Designing a minibinder for an Actinomyces AMP-binding enzyme domain

A tryptophan sits in a strand of our target, with charged residues just before it, a run of greasy ones just after it and a serine-rich helix nearby. The target is an AMP-binding enzyme C-terminal domain-containing protein from Actinomyces, and the binder is a 63-residue miniprotein.

Target sequence: MQWIRRRDSLVKVRGHRISTLEVRFAVEACPEVIGCVIDVVGAEVDAAEMVAYIAVVDGFNDLGSIQSFVSSELPEYMLPDRWVIVDDFPLNSNGKYDLRLLRSF

Starting binder: MKAIIIEQKLKEAYKVLGKEYNKIINKKVKEIKENGKEPQTVYIEHKGKKYEFRIREKELKNQ

Folding the sequences together gives this model.
């Protein structure tokens, strides 16, 4: 049993090992972010794309500053390719974020 | 449920463009929200490089 990899969301994106948990924590370090889901699509075909789904506090309109802050905290290869700013996070029947519905954007 | 989707081709743009990036993105997002415009492609030229950003709003039916 490898305890150091338990619950790690390690994915390979263009030859780099990336922890989606590290990306999520960097995004969540922005005080205006109230929800964050990091997804990687296409990892199986070396054309993987990282998507950040985020929710922000009502009335916040400086989305560029969130992206800039995260870029100051992470190396370039860990930065999301696509940012999806949602007004509400959908939940599945188990009370967890509904990733299938999020991916429909 | 609604979302603003921002896609970019060159991730270094955040670092290179700095505050100008923030200004352009925030302005374009505001325009899309106010006008209900079709997807927009934004081009920014900096030191001979062109940065491309695609911004759109999409609504999904919600229960």
């Amino acid at each position: 049993m490898q305890w150091i990899r338990r619950r790690d969301s390690l994915v390979k994106v263009r030859g780099h090992r990336i922890s989606t948990l590290e990306v999520r924590f960097a995004v969540e370090a922005c005080p205006e972010v109230i929800g964050c889901v990091i997804d990687v699509v296409g990892a199986e075909v070396d054309a993987a794309e990282m998507v950040a789904y985020i929710a922000v506090v009502d009335g916040f309109n400086d989305l560029g500053s969130i992206q800039s802050f995260v870029s100051s905290e992470l190396p370039e290869y860990m930065l999301p390719d696509r940012w999806v700013i949602v007004d509400d996070f959908p939940l599945n029947s188990n009370g967890k974020y509904d990733l299938r519905l999020l991916r429909s954007f | 449920m609604k979302a603003i989707i921002i896609e970019q081709k060159l991730k270094e743009a955040y670092k290179v463009l700095g505050k100008e990036y923030n200004k352009i993105i925030n302005k374009k997002v505001k325009e899309i929200k106010e006008n209900g415009k079709e997807p927009q492609t934004v081009y920014i030229e900096h030191k001979g490089k062109k940065y491309e950003f695609r911004i759109r709003e999409k609504e999904l039916k919600n229960q």

The binder's first strand pairs with the target strand carrying that tryptophan, W83. Two binder helices cover the target's surface from D62 to D81, and the binder's third strand reaches target F105. All structures and binding effects here are computed, not measured. Each mutant is built on the best design so far, the template, and compared with it.

1. The predicted verdict on N to G at position 26 with V to A at position 29 is a large setback. In the template's second helix, N26 hydrogen-bonds to target D62 and the backbone of L63 and G64, while V29 rests on L63. The mutant has no reliable docked structure. Smaller side chains probably forfeit these contacts, and glycine may also loosen the helix.

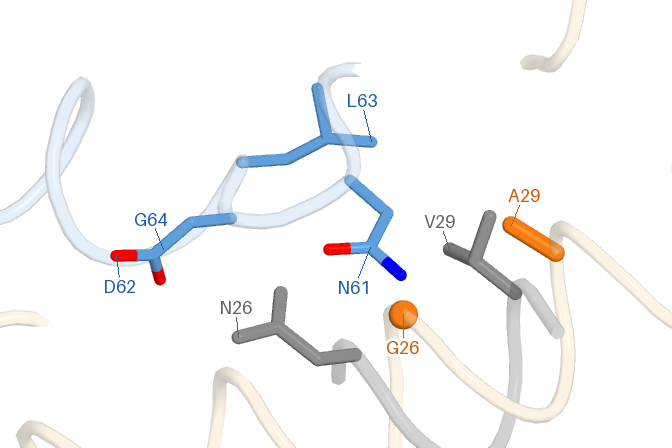
N to G at position 26 and V to A at position 29, with old side chains gray, new ones orange and target D62, L63 and G64 blue. Here and below, any dashes link polar atoms that lie close in one sampled model; the text goes by what most predictions agree on, which may be fewer bonds.

2. Under N to I at position 22, predicted affinity goes down sharply. N22, also in the second helix, touches target G64 and hydrogen-bonds to S68. An isoleucine side chain cannot make that bond, which may matter in this template, but the modelled complex is too uncertain to tell.

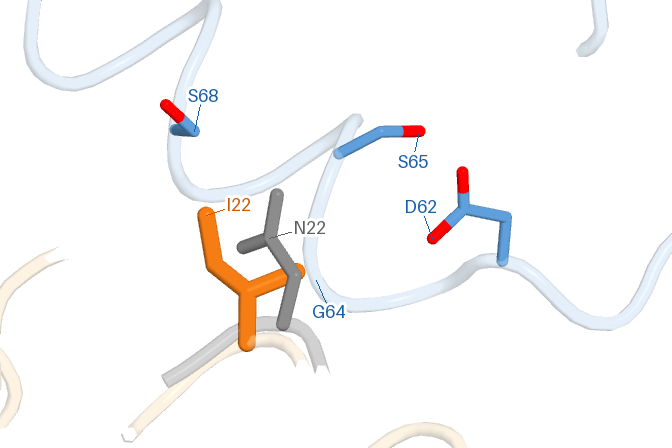
N to I at position 22, beside target G64, S65 and S68.

3. With I to M at position 6 and K to R at position 11, the binder is expected to bind far less avidly. Binder I6 pairs with the backbone of target W83 and leans on I85, while K11, in the first helix, forms a salt bridge with target D81. The mutant cannot be placed reliably, and neither replacement can be blamed alone.

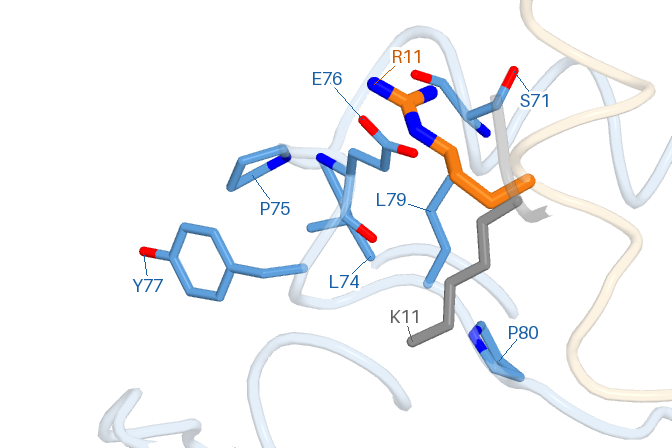
K to R at position 11, overlaid on the template's pose near target E76, L79 and P80.

4. After K to H at position 2, the binder is predicted to hold on far more loosely than the template does. K2, in the first strand, bonds to target D87 through its backbone. Histidine could in principle do the same, so the contacts leave this loss unexplained, and no trustworthy structure emerges.

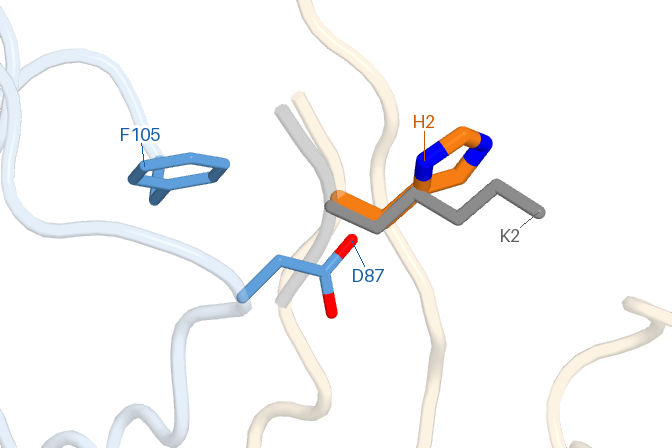
K to H at position 2, with target D87 and F105.

5. Y to Q at position 14 comes out as a neutral change in the prediction, so the template stays. Y14, in the first helix, lies against target Q67, S71 and L79 and hydrogen-bonds to W83. Glutamine only grazes them, but binder K15 gains a bond to the backbone of target L74 and contact with E76, which may compensate.

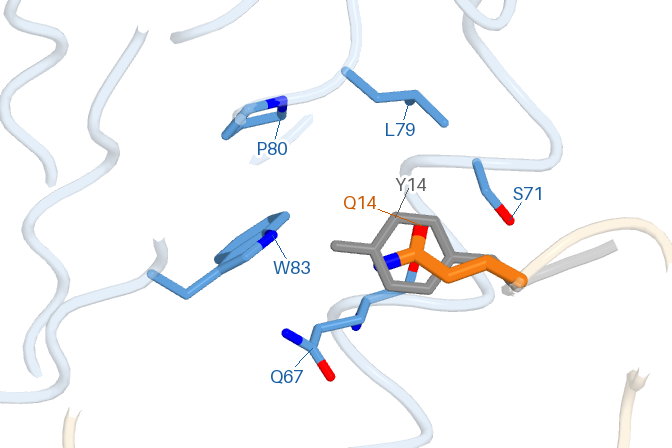
Y to Q at position 14, among target Q67, S71, L79 and W83.

6. Under I to L at positions 5 and 6, K to Y at position 58 and L to F at position 60, computed affinity falls steeply. Binder I5 and I6 cover target R82, V84 and I85, while K58 and L60 meet target S104 and F105 from the third strand. No dependable arrangement is found. Leucine's weaker preference for strands could contribute, as could crowding by the new rings.

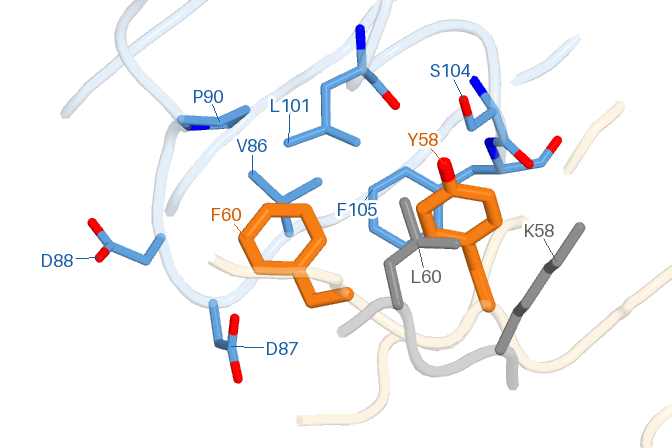
L to F at position 60 and K to Y at position 58, overlaid on the template's pose near target L101, S104 and F105.

7. With I to W at position 4 and R to G at position 56, the binder is predicted to bind much less avidly. I4 pairs with the backbone of target I85, and third-strand R56 sits near the similarly charged target R82. Any relief of repulsion is perhaps outweighed by tryptophan's bulk or glycine's flexibility, though the mutant's placement is unresolved.

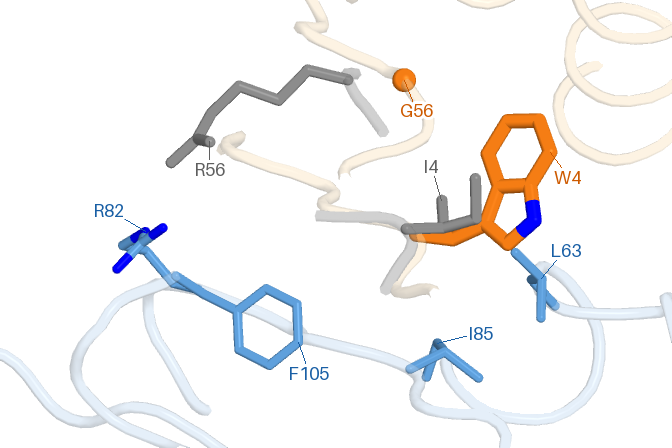
I to W at position 4 and R to G at position 56, with target L63, R82 and I85.

8. After Q to P at position 8, the modelled binder holds on more tightly, and this mutant becomes the template. Q8, at the end of the first strand, makes a backbone hydrogen bond with target D81, whereas proline hardly reaches that residue. Elsewhere, binder I6 meets target Q67, and binder Y14 and G18 gain bonds to target P80 and S68, respectively. Binder K11 loses its packing against target L79 and D81, and binder E12 escapes the like charge of E76. Proline's rigid backbone may reseat the neighboring helix.

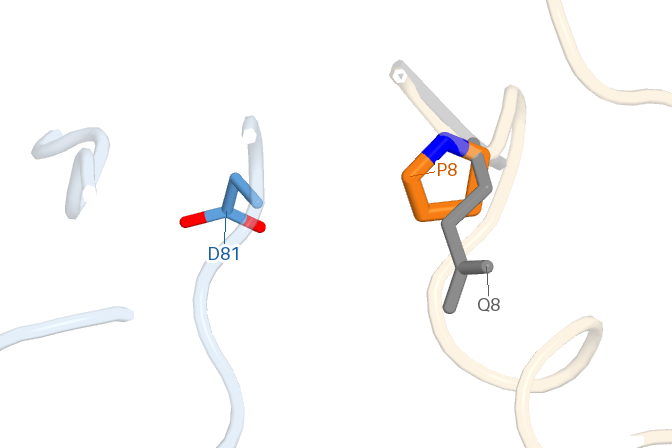
Q to P at position 8, next to target D81.

9. For K to N at position 11, the computed result is a setback. In this template, K11 lies near the positive target R14. Asparagine removes that repulsion and touches target L79, yet the bond from binder G18 to target S68 disappears. A long, positive side chain may suit this spot because acidic target D81 is also nearby.

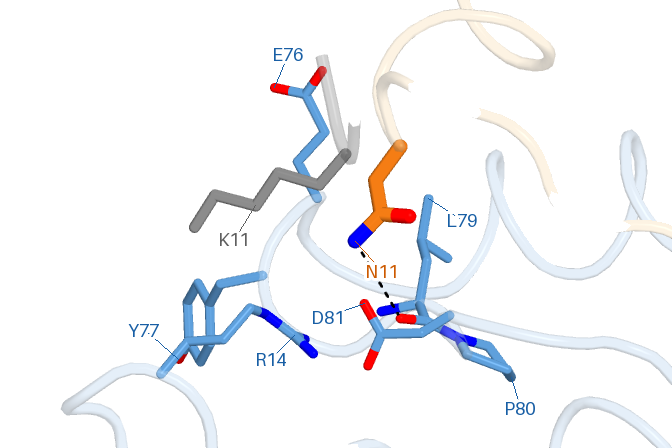
K to N at position 11, near target R14, L79 and D81.

10. Under K to R at position 2, E to N at position 12, N to Y at position 22 and R to E at position 56, predicted affinity drops a long way. R2 keeps the backbone bonds to target D87, N12 settles against target E76, and E56 finds no lasting partner. Y22 lies on target G64 and S68 without asparagine's hydrogen bond. Binder I6, G18 and Y21 each lose a contact with that same target helix, suggesting a poorer fit there.

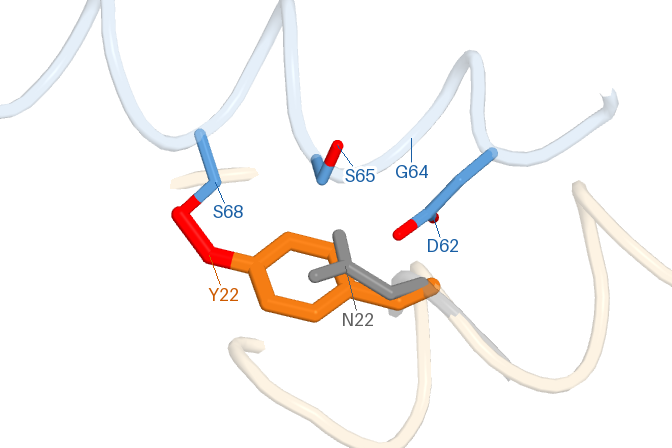
N to Y at position 22, beside target G64, S65 and S68.

11. With L to D at position 10, Y to F at position 14, Y to D at position 21 and K to E at position 27, expected binding is far less avid. F14 still touches target W83 but lacks tyrosine's hydrogen bonds to it and to P80. D21 gives up the hold that Y21 has on target G64 and Q67, a plausible cost. Positions 10 and 27 make no stable target contact before or after, though they could affect the fold.

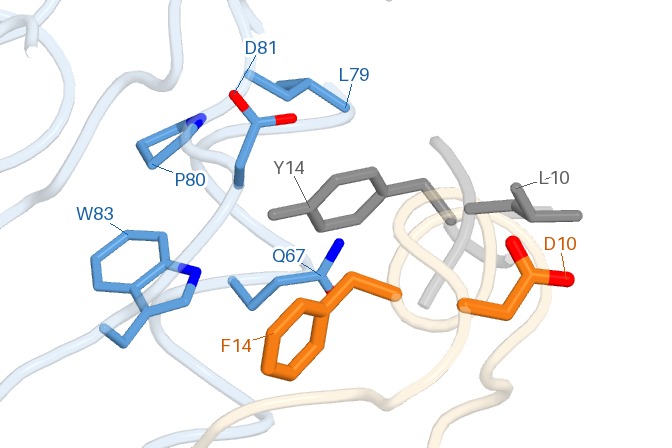
Y to F at position 14 and L to D at position 10, with target Q67, D81 and W83.

12. After A to D at position 3 and I to V at position 4, the predicted grip is much looser than the template's. A3 nestles against target V86 and F105, and I4 pairs with target I85. Pushing a charge into that greasy patch is a likely problem, but there is no credible docked model, and valine may contribute too.

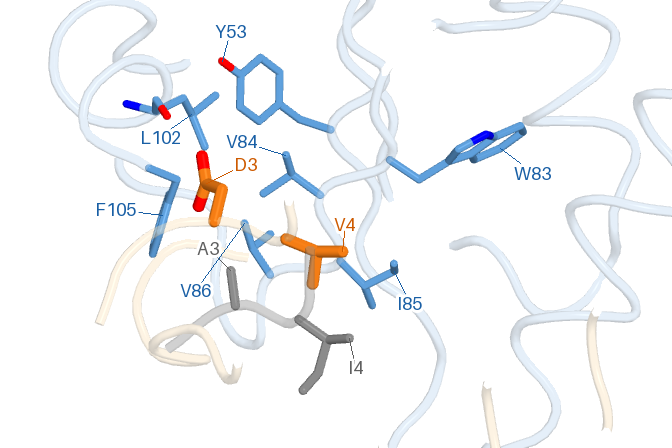
A to D at position 3 and I to V at position 4, overlaid on the template's pose near target I85, V86 and F105.

13. Together, M to L at position 1, E to K at position 7, L to I at position 17 and V to I at position 29 amount to a major predicted setback. M1 covers target P90 and F105, E7 lies against target R82, L17 meets target Q67 and S71, and V29 touches target L63. Lysine could repel R82, but with several replacements and no settled structure, the cause stays open.

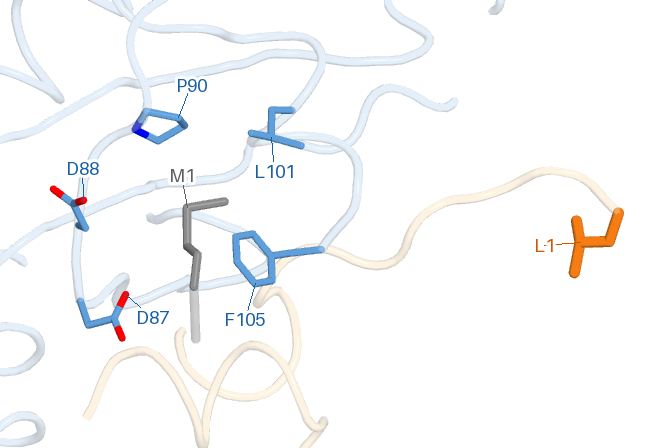
M to L at position 1, overlaid on the template's pose near target P90, L101 and F105.

14. Under E to R at position 12, Y to Q at position 14, N to I at position 22 and L to V at position 60, computed affinity goes up, and all four enter the template. R12 rests against the oppositely charged target E76, which E12 only brushes. Q14 touches target W83, I22 trades a hydrogen bond for packing across target G64, S65 and S68, and V60 keeps contact with target S104 and F105. Binder K11 also regains its packing on target L79 and D81. In the starting design, Q14 alone is neutral and I22 alone is very costly, so the surrounding residues seem to matter.

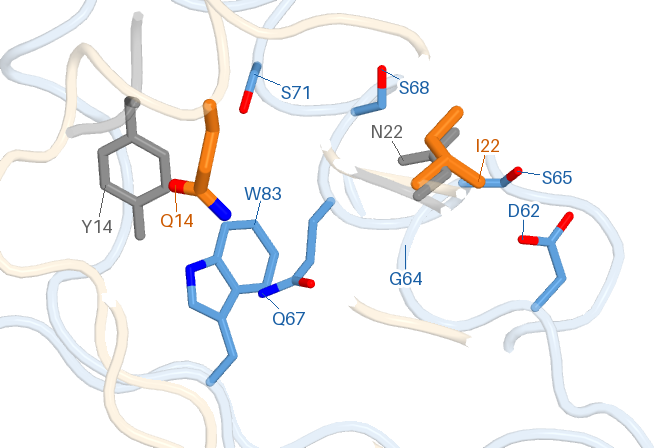
Y to Q at position 14 and N to I at position 22, with target G64, S65, S68 and W83.

15. With I to S at position 4 and Y to V at position 21, the binder is modelled as binding far less avidly. Besides pairing with target I85, I4 touches L63 in this template, while Y21 lies over target G64 and hydrogen-bonds to Q67. The mutant's position is uncertain, but both smaller side chains probably leave gaps against the target helix.

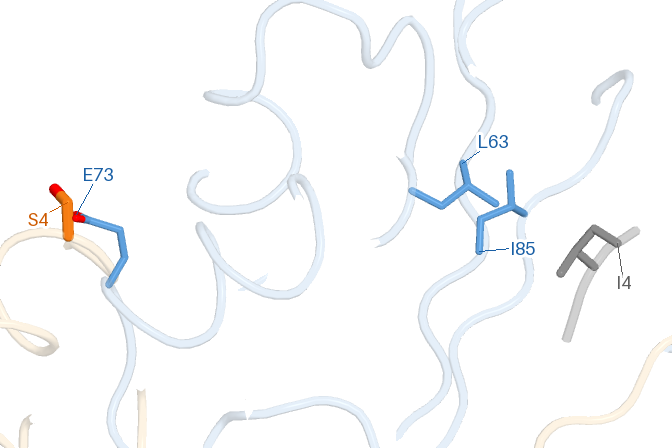
I to S at position 4, overlaid on the template's pose near target L63 and I85.

16. After K to R at position 11 and E to N at position 38, the binder is predicted to hold on more tightly than the template does, and both replacements carry forward. R11 keeps the salt bridge to target D81, adds packing against P80 and the like-charged R14, and bonds to the backbone of E76 instead of L79. Loop position 38 has no lasting target contact either way, so arginine's broad tip is a plausible, though not isolated, cause. Mutant 3's loss may therefore reflect its methionine or its different template.

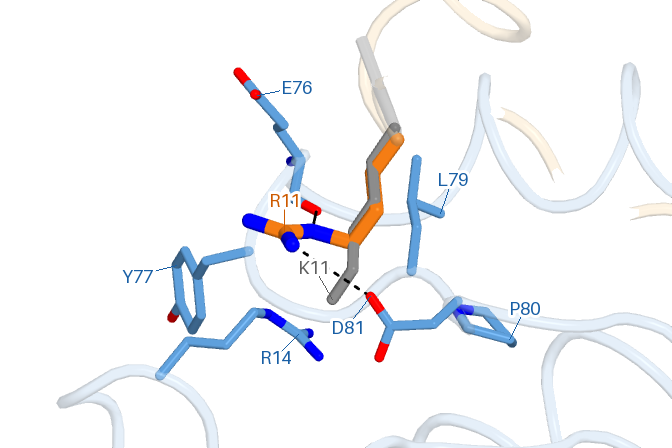
K to R at position 11, among target R14, E76, L79, P80 and D81.

17. For P to A at position 8, the prediction is a large setback. Alanine restores the backbone bond to target D81, while binder Q14 loses its packing on target W83 and bonds to the backbone of P80. Glutamine and alanine both make the D81 bond and both trail proline, suggesting that backbone shape matters more here than that bond.

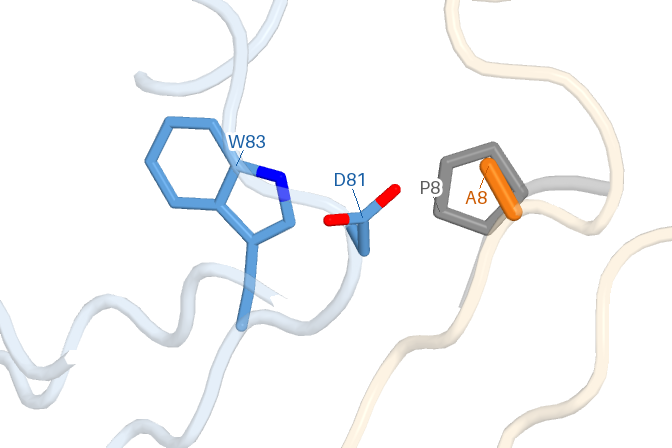
P to A at position 8, with target D81 and W83.

The best design overall is mutant 16, which has a confidently modelled interface and is predicted to bind far better than the start. Its new residues are P8, R11, R12, Q14, I22, N38 and V60.

Final binder: MKAIIIEPKLRRAQKVLGKEYIKIINKKVKEIKENGKNPQTVYIEHKGKKYEFRIREKEVKNQ

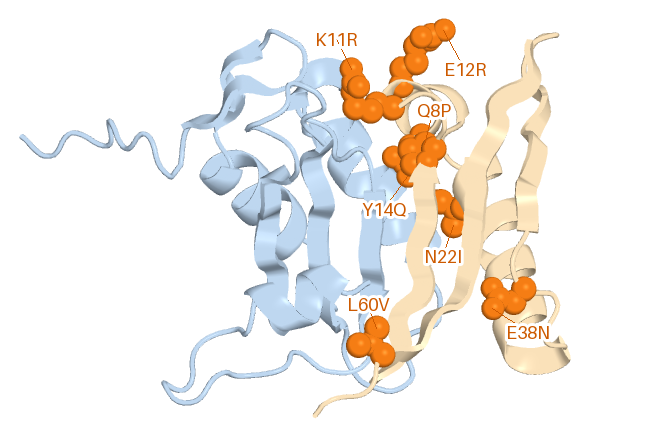
The final complex, with the target pale blue, the binder pale orange and side chains that differ from the start as orange spheres.

What does this target want? The predictions favor a binder strand whose positions 2, 4 and 6 pair with the backbone of target D87, I85 and W83, ending in proline at position 8, the only replacement shown to help on its own. Nonpolar side chains at binder positions 1, 3, 5 and 60 gather around target F105.

In the first helix, the favored design has long, positive side chains at positions 11 and 12, facing target D81 and E76, while either glutamine or tyrosine serves at position 14 beside target W83. In the second, Y21, N26 and V29 hold the target stretch from D62 to Q67 through a ring, hydrogen bonds and a small hydrophobic contact. Isoleucine at position 22 is favored only in company with other replacements.

The predictions argue against asparagine at position 11, histidine at position 2 and giving up the proline. More tentatively, since these changes come in groups, they discourage a charge at position 3, replacing the isoleucines at positions 4 to 6, and shrinking the side chains at positions 21, 26 and 29.